# Substitutions in a minibinder against a Bacillota flavodoxin-like protein

The target was a flavodoxin-like domain-containing protein from Bacillota, or possibly one domain of it: MIEVIYKSKKNNKKIAKAIADELQVDAKNIKQVQDVKADILFLGCPILGGNIPEQVTRFVAQLDANKVKKVILFSANGFGTDQFTNVKAQLKEKGIIYGPVFSCKGSAFIFKNFGHPDKKDIQAAKKFAKEVLKWR

The starting design was a minibinder of 79 residues: QSFYEELEEDLKEFVKEIGGTKEQLEDVEELVDFLEDYKSKYSKKETLEKMKKGMIESFPGKYHDKIDKLFDKLFKRLN

Structure prediction before any mutation:
Amino acid sequence: MIEVIYKSKKNNKKIAKAIADELQVDAKNIKQVQDVKADILFLGCPILGGNIPEQVTRFVAQLDANKVKKVILFSANGFGTDQFTNVKAQLKEKGIIYGPVFSCKGSAFIFKNFGHPDKKDIQAAKKFAKEVLKWR
Amino acid sequence: QSFYEELEEDLKEFVKEIGGTKEQLEDVEELVDFLEDYKSKYSKKETLEKMKKGMIESFPGKYHDKIDKLFDKLFKRLN
């Protein structure tokens, strides 16, 4: 069972929908989710100055290792890099396996990375989703 | 009207004034939503300081005077 969950009004919603469309599931806003059971949970959010949204860190704190087998993190953010060090530490402490991270640039502060995520980012996210399932 | 609703309105007005796109207006919404998620961690003053710094770092220099004026107005409204 695959779940795709995001916190975003725009950038990470686009990436989450690309992943969900590729995997033929629905992308769910984190506000709509209470109890998660999944073999693979894709979880995405913006990252601002290395900061993870508090709603996301609280959501991860509530995950049950007996219900969620593996977490795949993704982010469209200003640097377009993997900034999930603290979330990965949370998952490790809970005994939840995490896999490779998808990152791309997302528009921020009006002028930074304008136009991102773009069509190439969308295709990269879909390819990433296929690779994750292929190389379990 | 909450502080974050007023901030969003003022930032959107600024974006429109400088000829920004609808997509850039949506970026304002995402940014303010993220800042509001941290309201228990940052005071209103700290939020404005971080926002001003981020905009100065991201915008071409020709906009910096306008950004300064915008934030002078926003800081003044804090009382």
């Amino acid at each position: 069972m695959i779940e795709v969950i995001y916190k975003s009004k725009k950038n990470n919603k686009k990436i989450a929908k690309a992943i969900a469309d590729e995997l033929q599931v629905d992308a769910k806003n984190i506000k709509q989710v209470q109890d998660v059971k999944a073999d693979i949970l894709f979880l995405g959010c913006p990252i601002l100055g290395g900061n993870i949204p508090e709603q996301v860190t609280r959501f991860v704190a509530q995950l049950d290792a007996n219900k969620v087998k593996k977490v795949i993190l993704f982010s469209a953010n200003g640097f377009g890099t993997d900034q999930f060090t603290n979330v990965k530490a949370q998952l490790k402490e809970k005994g939840i396996i995490y896999g490779p991270v998808f990152s791309c640039k997302g528009s921020a502060f009006i002028f930074k990375n304008f136009g991102h995520p773009d069509k190439k980012d969308i295709q990269a996210a879909k390819k990433f989703a296929k690779e994750v399932l292929k190389w379990r | 009207q909450s502080f974050y609703e007023e901030l969003e309105e003022d930032l959107k007005e600024f974006v429109k004034e400088i000829g920004g796109t609808k997509e850039q207006l949506e970026d304002v919404e995402e940014l303010v939503d993220f800042l509001e998620d941290y309201k228990s961690k940052y005071s209103k003053k700290e939020t404005l300081e971080k926002m001003k710094k981020g905009m100065i770092e991201s915008f071409p220099g020709k906009y910096h005077d306008k950004i300064d004026k915008l934030f002078d107005k926003l800081f003044k409204r804090l009382n």

The site spanned three stretches of the target, mostly loops. The first, Lys7 to Lys14, was polar and rich in lysine. The second, Pro46 to Gln55, mixed nonpolar and polar side chains. The third, Ser107 to Gly115, displayed the hydrophobic trio Phe109, Ile110 and Phe111. The binder laid its second helix across all three, while residues from its other helices and a loop gathered around the trio.

All structures and changes in binding described here were predicted, and none was measured. Each round altered the best design so far, called the template.

Round 1. Threonine in place of Asp27 was predicted to be damaging. From the binder's second helix, the aspartate had formed a salt bridge with the target's Lys10 and a hydrogen bond with its Ser107, linking two stretches of the site. The variant could not be placed on the target with confidence. Loss of the charge was a plausible cause, though threonine also suits helices rather poorly.

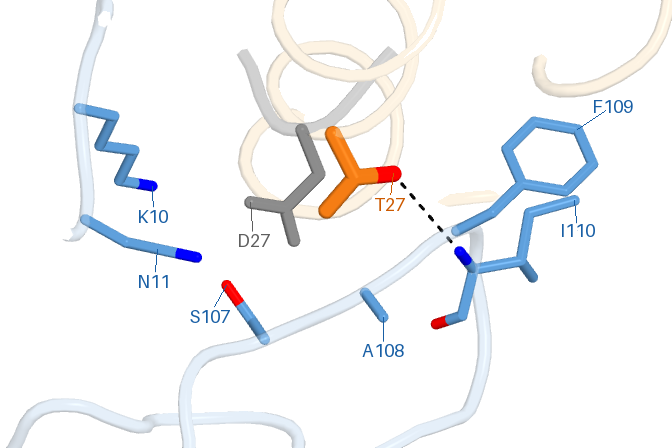
Threonine in place of Asp27 near the target's Lys10 and Ser107, with the old side chain gray, the new one orange and target residues blue. Throughout, dashed lines are the polar contacts of just the one model drawn; the text counts only contacts that most of the models share.

Round 2. Leucine in place of Tyr38 made the design more likely to bind, by the model, and this variant became the template. Late in the second helix, the tyrosine had lain against the target from Asn51 to Glu54 and hydrogen-bonded to the backbone of Ile52. Leucine touched only Asn51, so the contacts did not explain the gain. Its smaller size or stronger preference for helices may have helped.

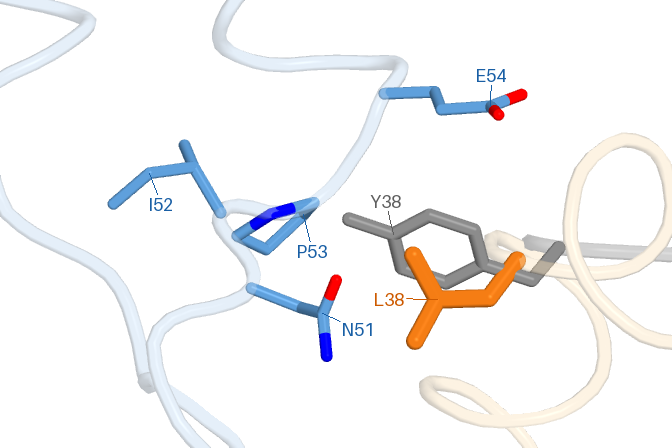
Leucine in place of Tyr38, beside the target's Asn51, Ile52, Pro53 and Glu54.

Round 3. Tryptophan in place of Phe34, together with tyrosine in place of Asp37, was predicted to be severely damaging. Both sat on the second helix. Phe34 had rested on a nonpolar target patch that included Pro46, Leu48 and Pro53, while Asp37 had hydrogen-bonded to the target backbone at Glu54 and Gln55. No reliable complex emerged for the variant. The larger side chains may have crowded this surface or broken those bonds, but neither could be blamed individually.

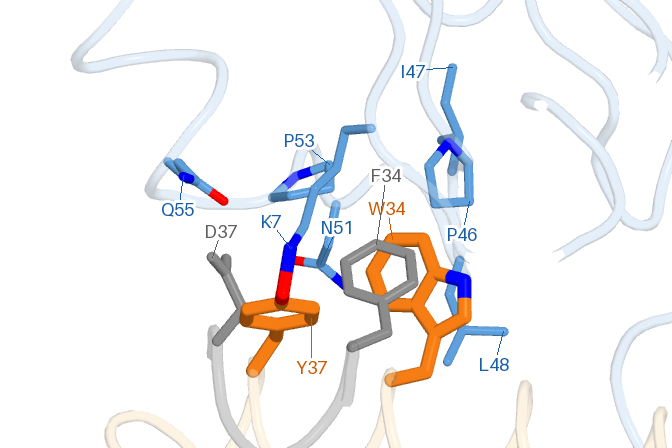
Tryptophan in place of Phe34 and tyrosine in place of Asp37, with the target's Lys7, Pro46, Leu48, Pro53 and Gln55.

Round 4. With methionine in place of Phe59, the design was far more likely to bind, by the model, and the substitution was kept. In this binder loop, phenylalanine had touched the target's Ile110 and Phe111, whereas methionine touched only Phe111. Distant contacts shifted too: the binder's Glu30 came against the target's Lys10, and the binder's Lys41 lost a hydrogen bond to the target's Asn51. Removing a rigid ring may have let the whole binder settle differently.

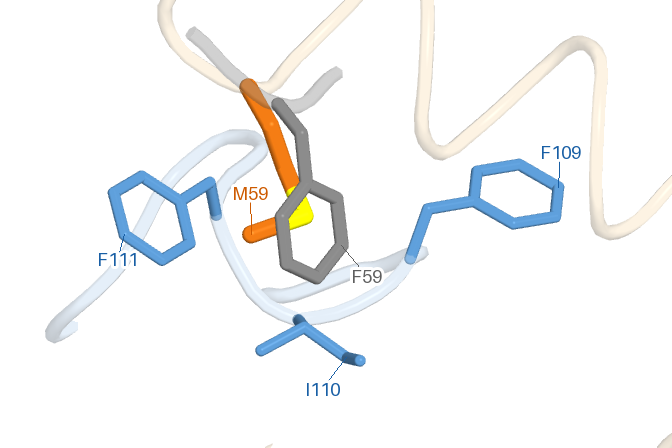
Methionine in place of Phe59, next to the target's Phe109, Ile110 and Phe111.

Round 5. Threonine in place of Asp27, now on the template carrying Leu38 and Met59, was predicted to be very damaging. The aspartate had still been holding the target's Lys10 and Ser107, and without it the binder's position was again uncertain. The gains elsewhere had apparently not relieved the dependence on this polar link.

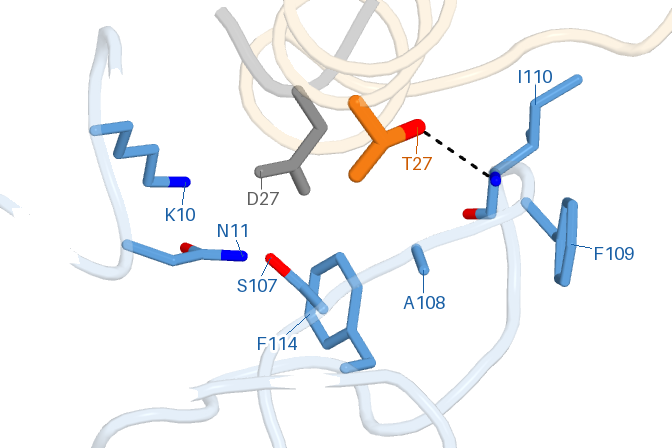
Threonine in place of Asp27, with the target's Lys10, Ser107, Ile110 and Phe114.

Round 6. Aspartate in place of Leu31 was predicted to be advantageous and joined the template. Midway along the second helix, leucine had simply leaned on the target's Phe109. Aspartate kept that contact and added hydrogen bonds to the backbone of Phe109 and Ile110. Even a hydrophobic loop has backbone amides that need partners, which probably explained the benefit. Elsewhere, the binder's Leu11 and Phe14 gained contacts with this loop, while its Ser58 lost a hydrogen bond there.

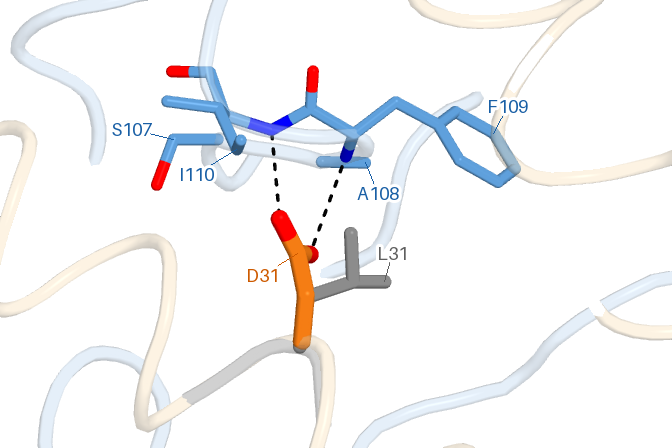
Aspartate in place of Leu31, beside the target's Ser107, Ala108, Phe109 and Ile110.

Round 7. Leucine in place of Glu30 left the design far less likely to bind, by the model. This second-helix glutamate had hydrogen-bonded to the target's Ser8 and to the backbone of its Lys9, Lys10 and Asn11. The variant gave no trustworthy arrangement to inspect. A leucine side chain can make none of those bonds, and pressing it into such a polar loop could have displaced water while offering nothing in return.

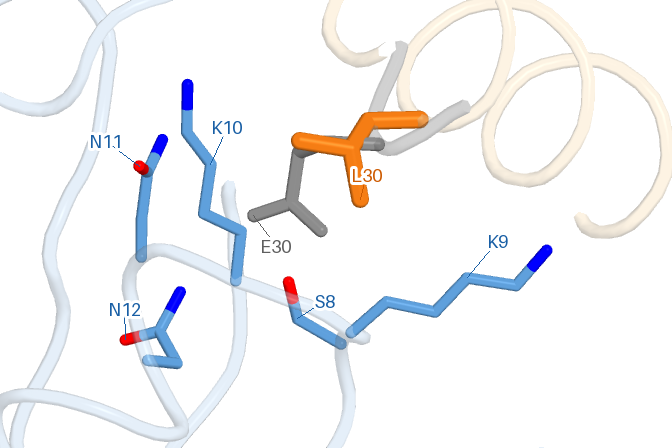
Leucine in place of Glu30, facing the target's Ser8 to Asn12.

Round 8. Threonine in place of Asp27, this time with Asp31 present, was predicted to be tolerated, and the template stayed as it was. The salt bridge to the target's Lys10 disappeared, but threonine kept the hydrogen bond to Ser107 and nestled against Ala108 and Ile110. Only binder position 31 had changed since round 5. Its new backbone bonds may have secured the same target loop well enough to make the charge at position 27 dispensable.

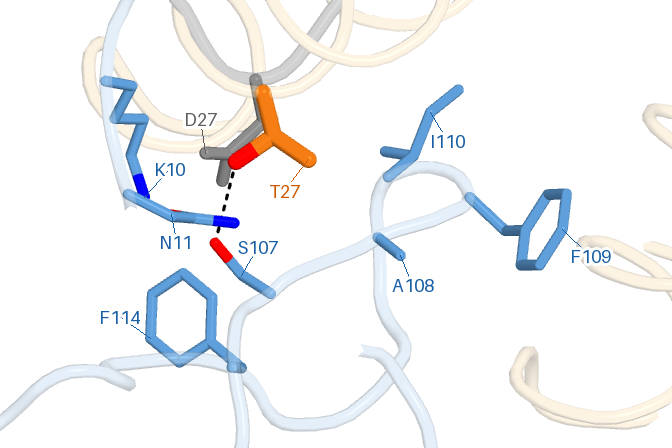
Threonine in place of Asp27, among the target's Lys10, Ser107, Ala108 and Ile110.

Round 9. Glutamate in place of Asp31 and alanine in place of Met59 together made binding more likely, by the model, and both were carried forward. Glutamate kept the hydrogen bond to the backbone of the target's Phe109, lost the one to Ile110 and reached Ala108. Alanine, despite its size, still touched the target's Phe111, and the binder's Pro60 regained contact with that ring. A smaller loop residue and a more helix-friendly acid could each have helped, but their effects were not separated.

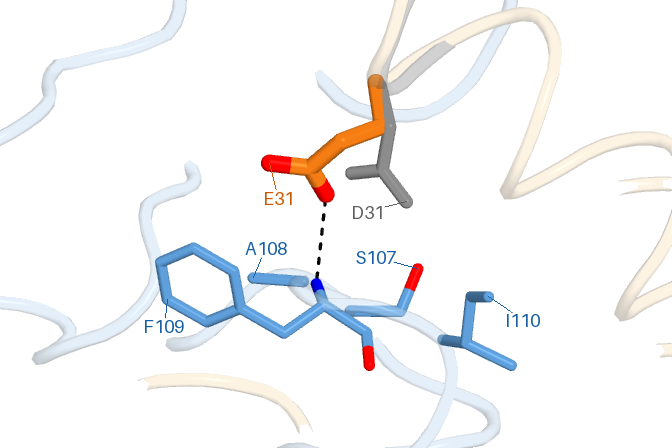
Glutamate in place of Asp31, alongside the target's Ser107 to Ile110.

Round 10. Threonine in place of Lys41 and glutamate in place of Pro60 were predicted to be tolerated, with no gain to carry forward. At the end of the second helix, threonine touched the target's Asn51 as lysine had. In the binder loop, glutamate gave up proline's contact with the target's Phe111, although the binder's Met55 now met that ring and may have compensated.

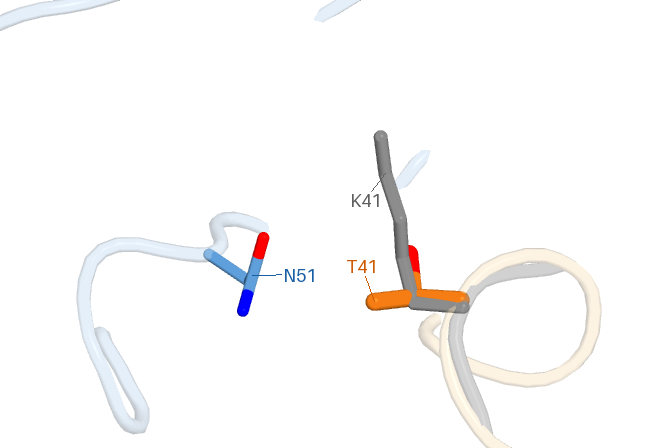
Threonine in place of Lys41, next to the target's Asn51.

Round 11. With valine in place of Phe14 and methionine in place of Ser40, binding became much less likely, by the model. Phe14, on the first helix, had rested against the target's Phe111, and Ser40, on the second, had hydrogen-bonded to the target's Glu54. Neither replacement held a consistent contact. Valine was probably too short to reach, and methionine lacks serine's hydroxyl, so either loss or both could have mattered.

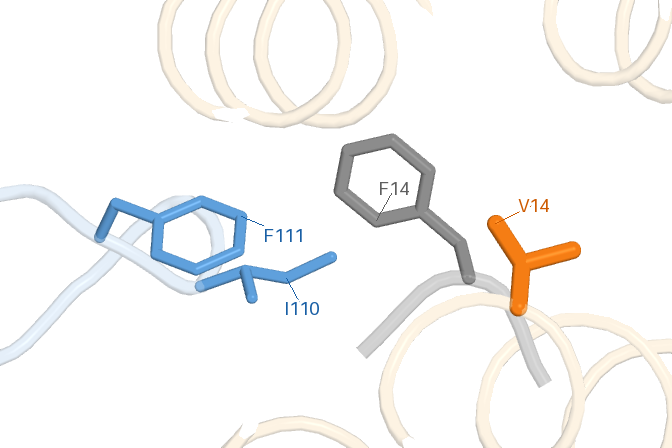
Valine in place of Phe14, with the target's Ile110 and Phe111.

Round 12. Phenylalanine in place of Tyr42 and methionine in place of Lys50 left predicted binding about the same, and neither was kept. Without its hydroxyl, the binder's loop residue 42 traded a hydrogen bond to the target's Asn51 for simple packing. On the third helix, methionine settled against the target's Leu48, which lysine had only grazed. These changes may have cancelled out, or each may have mattered little.

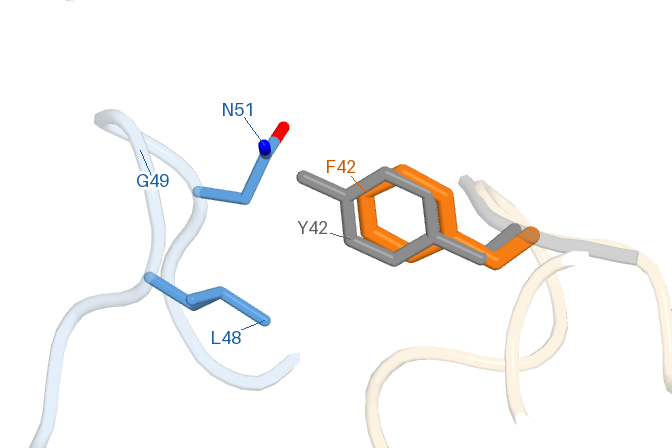
Phenylalanine in place of Tyr42, near the target's Leu48, Gly49 and Asn51.

Round 13. Methionine in place of Gln24, paired with tryptophan in place of Asp33, was predicted to be tolerated, leaving the template unchanged. Both lay on the second helix. Methionine retained contact with the target's Phe114 and added Phe111. Tryptophan gave up a salt bridge to the target's Lys7 but spread across Lys7, Ser8, Lys9, Pro46 and Pro53. The extra surface brought no net benefit, perhaps because it only offset the lost charge pair.

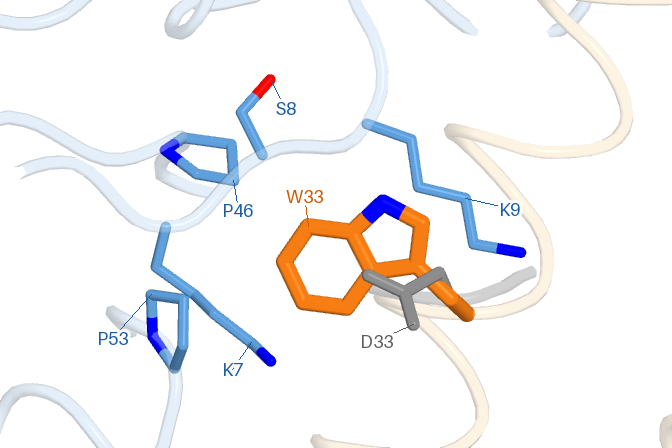
Tryptophan in place of Asp33, with the target's Lys7, Ser8, Lys9, Pro46 and Pro53.

Round 14. Serine in place of Glu30 left the design about as likely to bind, by the model, and was not adopted. Glutamate's hydrogen bonds to the target from Ser8 to Asn11 vanished, and serine scarcely reached the loop. Those bonds therefore seemed dispensable in this template. Leucine's predicted penalty in round 7 may have come from its nonpolar bulk, although the template had also changed since then.

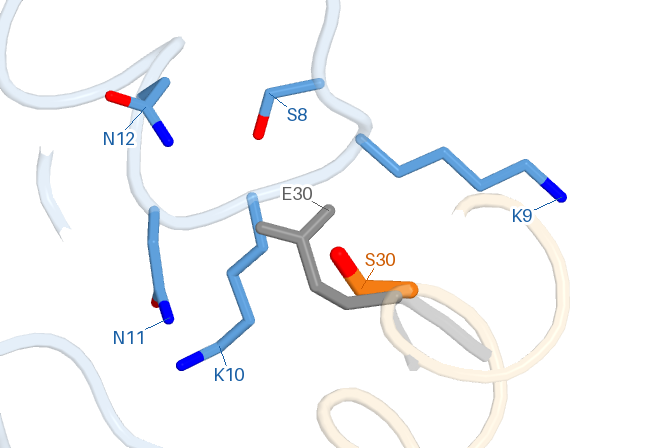
Serine in place of Glu30, opposite the target's Ser8, Lys9, Lys10 and Asn11.

Round 15. Serine in place of Gln24 made no appreciable difference to predicted binding, so glutamine stayed. Near the start of the second helix, it had lain against the target's Phe114, which the shorter serine only brushed. Together with round 13, this suggested that the position was fairly indifferent to size and polarity.

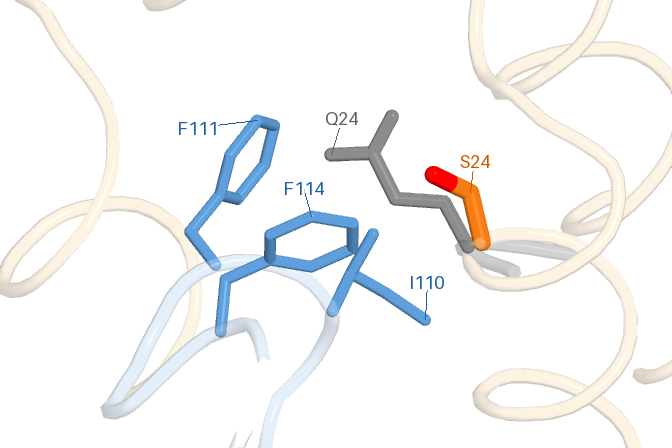
Serine in place of Gln24, near the target's Ile110, Phe111 and Phe114.

Round 16. Isoleucine in place of Tyr63 was predicted to be tolerated but did not displace the template. From the fourth helix, both side chains reached the target's Phe111. An aliphatic group apparently served as well as an aromatic ring here, with no need for the hydroxyl.

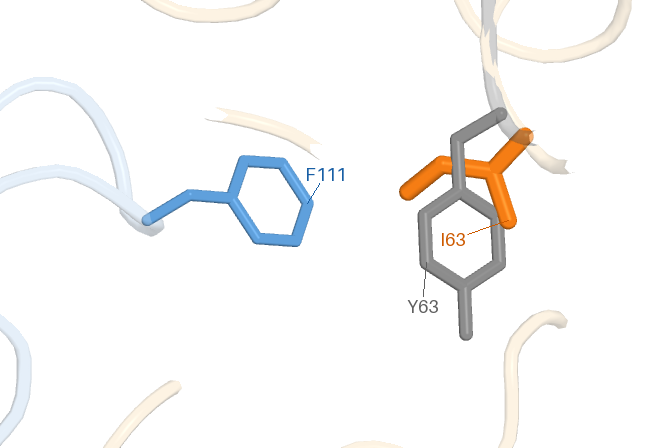
Isoleucine in place of Tyr63, beside the target's Phe111.

Round 17. With phenylalanine in place of Met51, the design was about equally likely to bind, by the model, and methionine was retained. This third-helix position met the target's Phe109 and Ile110 with either residue. The ring found no new partners, suggesting that methionine already supplied enough hydrophobic cover.

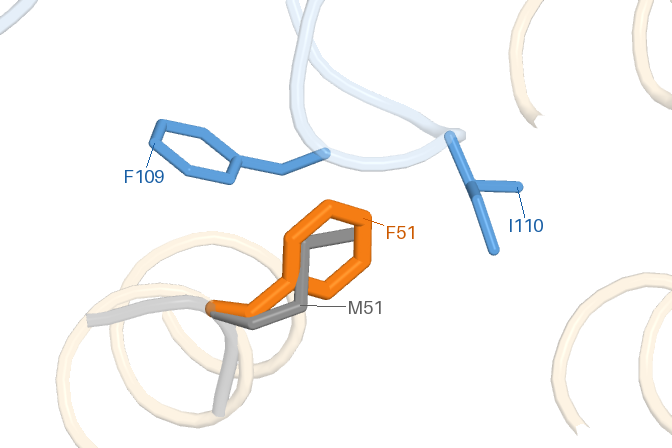
Phenylalanine in place of Met51, with the target's Phe109 and Ile110.

Round 18. Glutamine in place of Glu30 was predicted to be neutral, and the template stood. The amide preserved hydrogen bonds to the target's Ser8 and to the backbone of Lys10 and Asn11, losing the one to Lys9 while adding one to the Asn11 side chain. As with serine, a polar residue seemed sufficient without a negative charge.

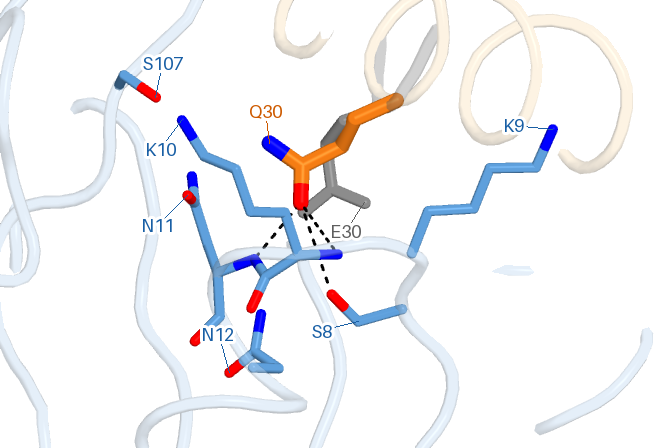
Glutamine in place of Glu30, with the target's Ser8 to Asn12 and Ser107.

Round 19. Histidine in place of Ser40 was predicted to be tolerated and was not carried forward. Near the end of the second helix, serine's hydrogen bond to the target's Glu54 gave way to packing against the same residue. That bond thus appeared optional, which pointed toward the loss of the binder's Phe14 as the problem in round 11. Methionine at position 40 was never tried alone, however, so doubt remained.

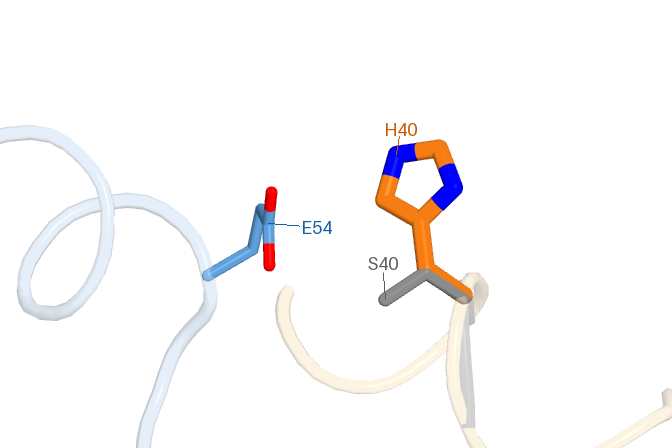
Histidine in place of Ser40, next to the target's Glu54.

The best design overall was the template from round 9: QSFYEELEEDLKEFVKEIGGTKEQLEDVEEEVDFLEDLKSKYSKKETLEKMKKGMIESAPGKYHDKIDKLFDKLFKRLN

It carried glutamate in place of Leu31, leucine in place of Tyr38 and alanine in place of Phe59. By the model, it was far more likely to bind than the starting design, and its interface was predicted with confidence.

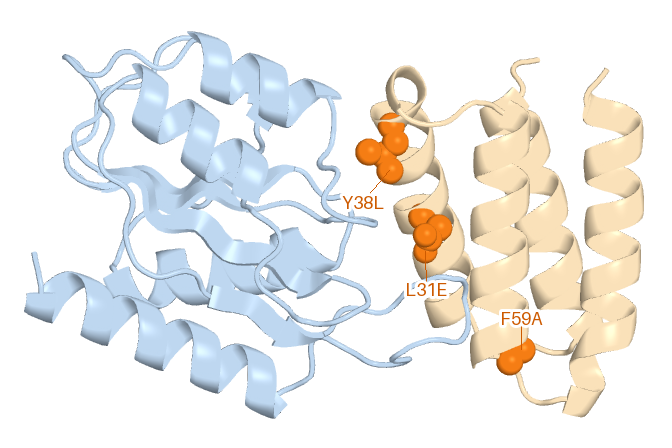
The whole final complex, with the target pale blue, the binder pale orange and the side chains that differ from the start as orange spheres.

The predictions favored a binder whose second helix carried the interface, with acidic side chains facing the target's lysines and exposed backbone. At binder position 31, an acid that bonded to the backbone of the target's Phe109 was preferred to leucine. Asp27 linked the target's Lys10 and Ser107, and accepted threonine only once position 31 was acidic. Position 30 worked with glutamate, glutamine or serine. Farther along, the binder's Phe34 covered the target patch around Pro46, its Asp37 bonded to the target backbone, and leucine was favored over tyrosine at position 38.

Around the target's Phe109, Ile110 and Phe111, the predictions favored nonpolar cover from binder residues such as Phe14, Met51, Met55 and Tyr63, with something smaller than phenylalanine at position 59. Binder positions 51 and 63 each accepted another hydrophobic residue, and position 24 was permissive. The predictions argued against leucine at position 30, enlarging positions 34 and 37 together with aromatic residues, and combining valine at 14 with methionine at 40. Extra contact alone did not reliably improve predicted binding, which seemed to depend more on giving the target's backbone polar partners and leaving its loops enough room.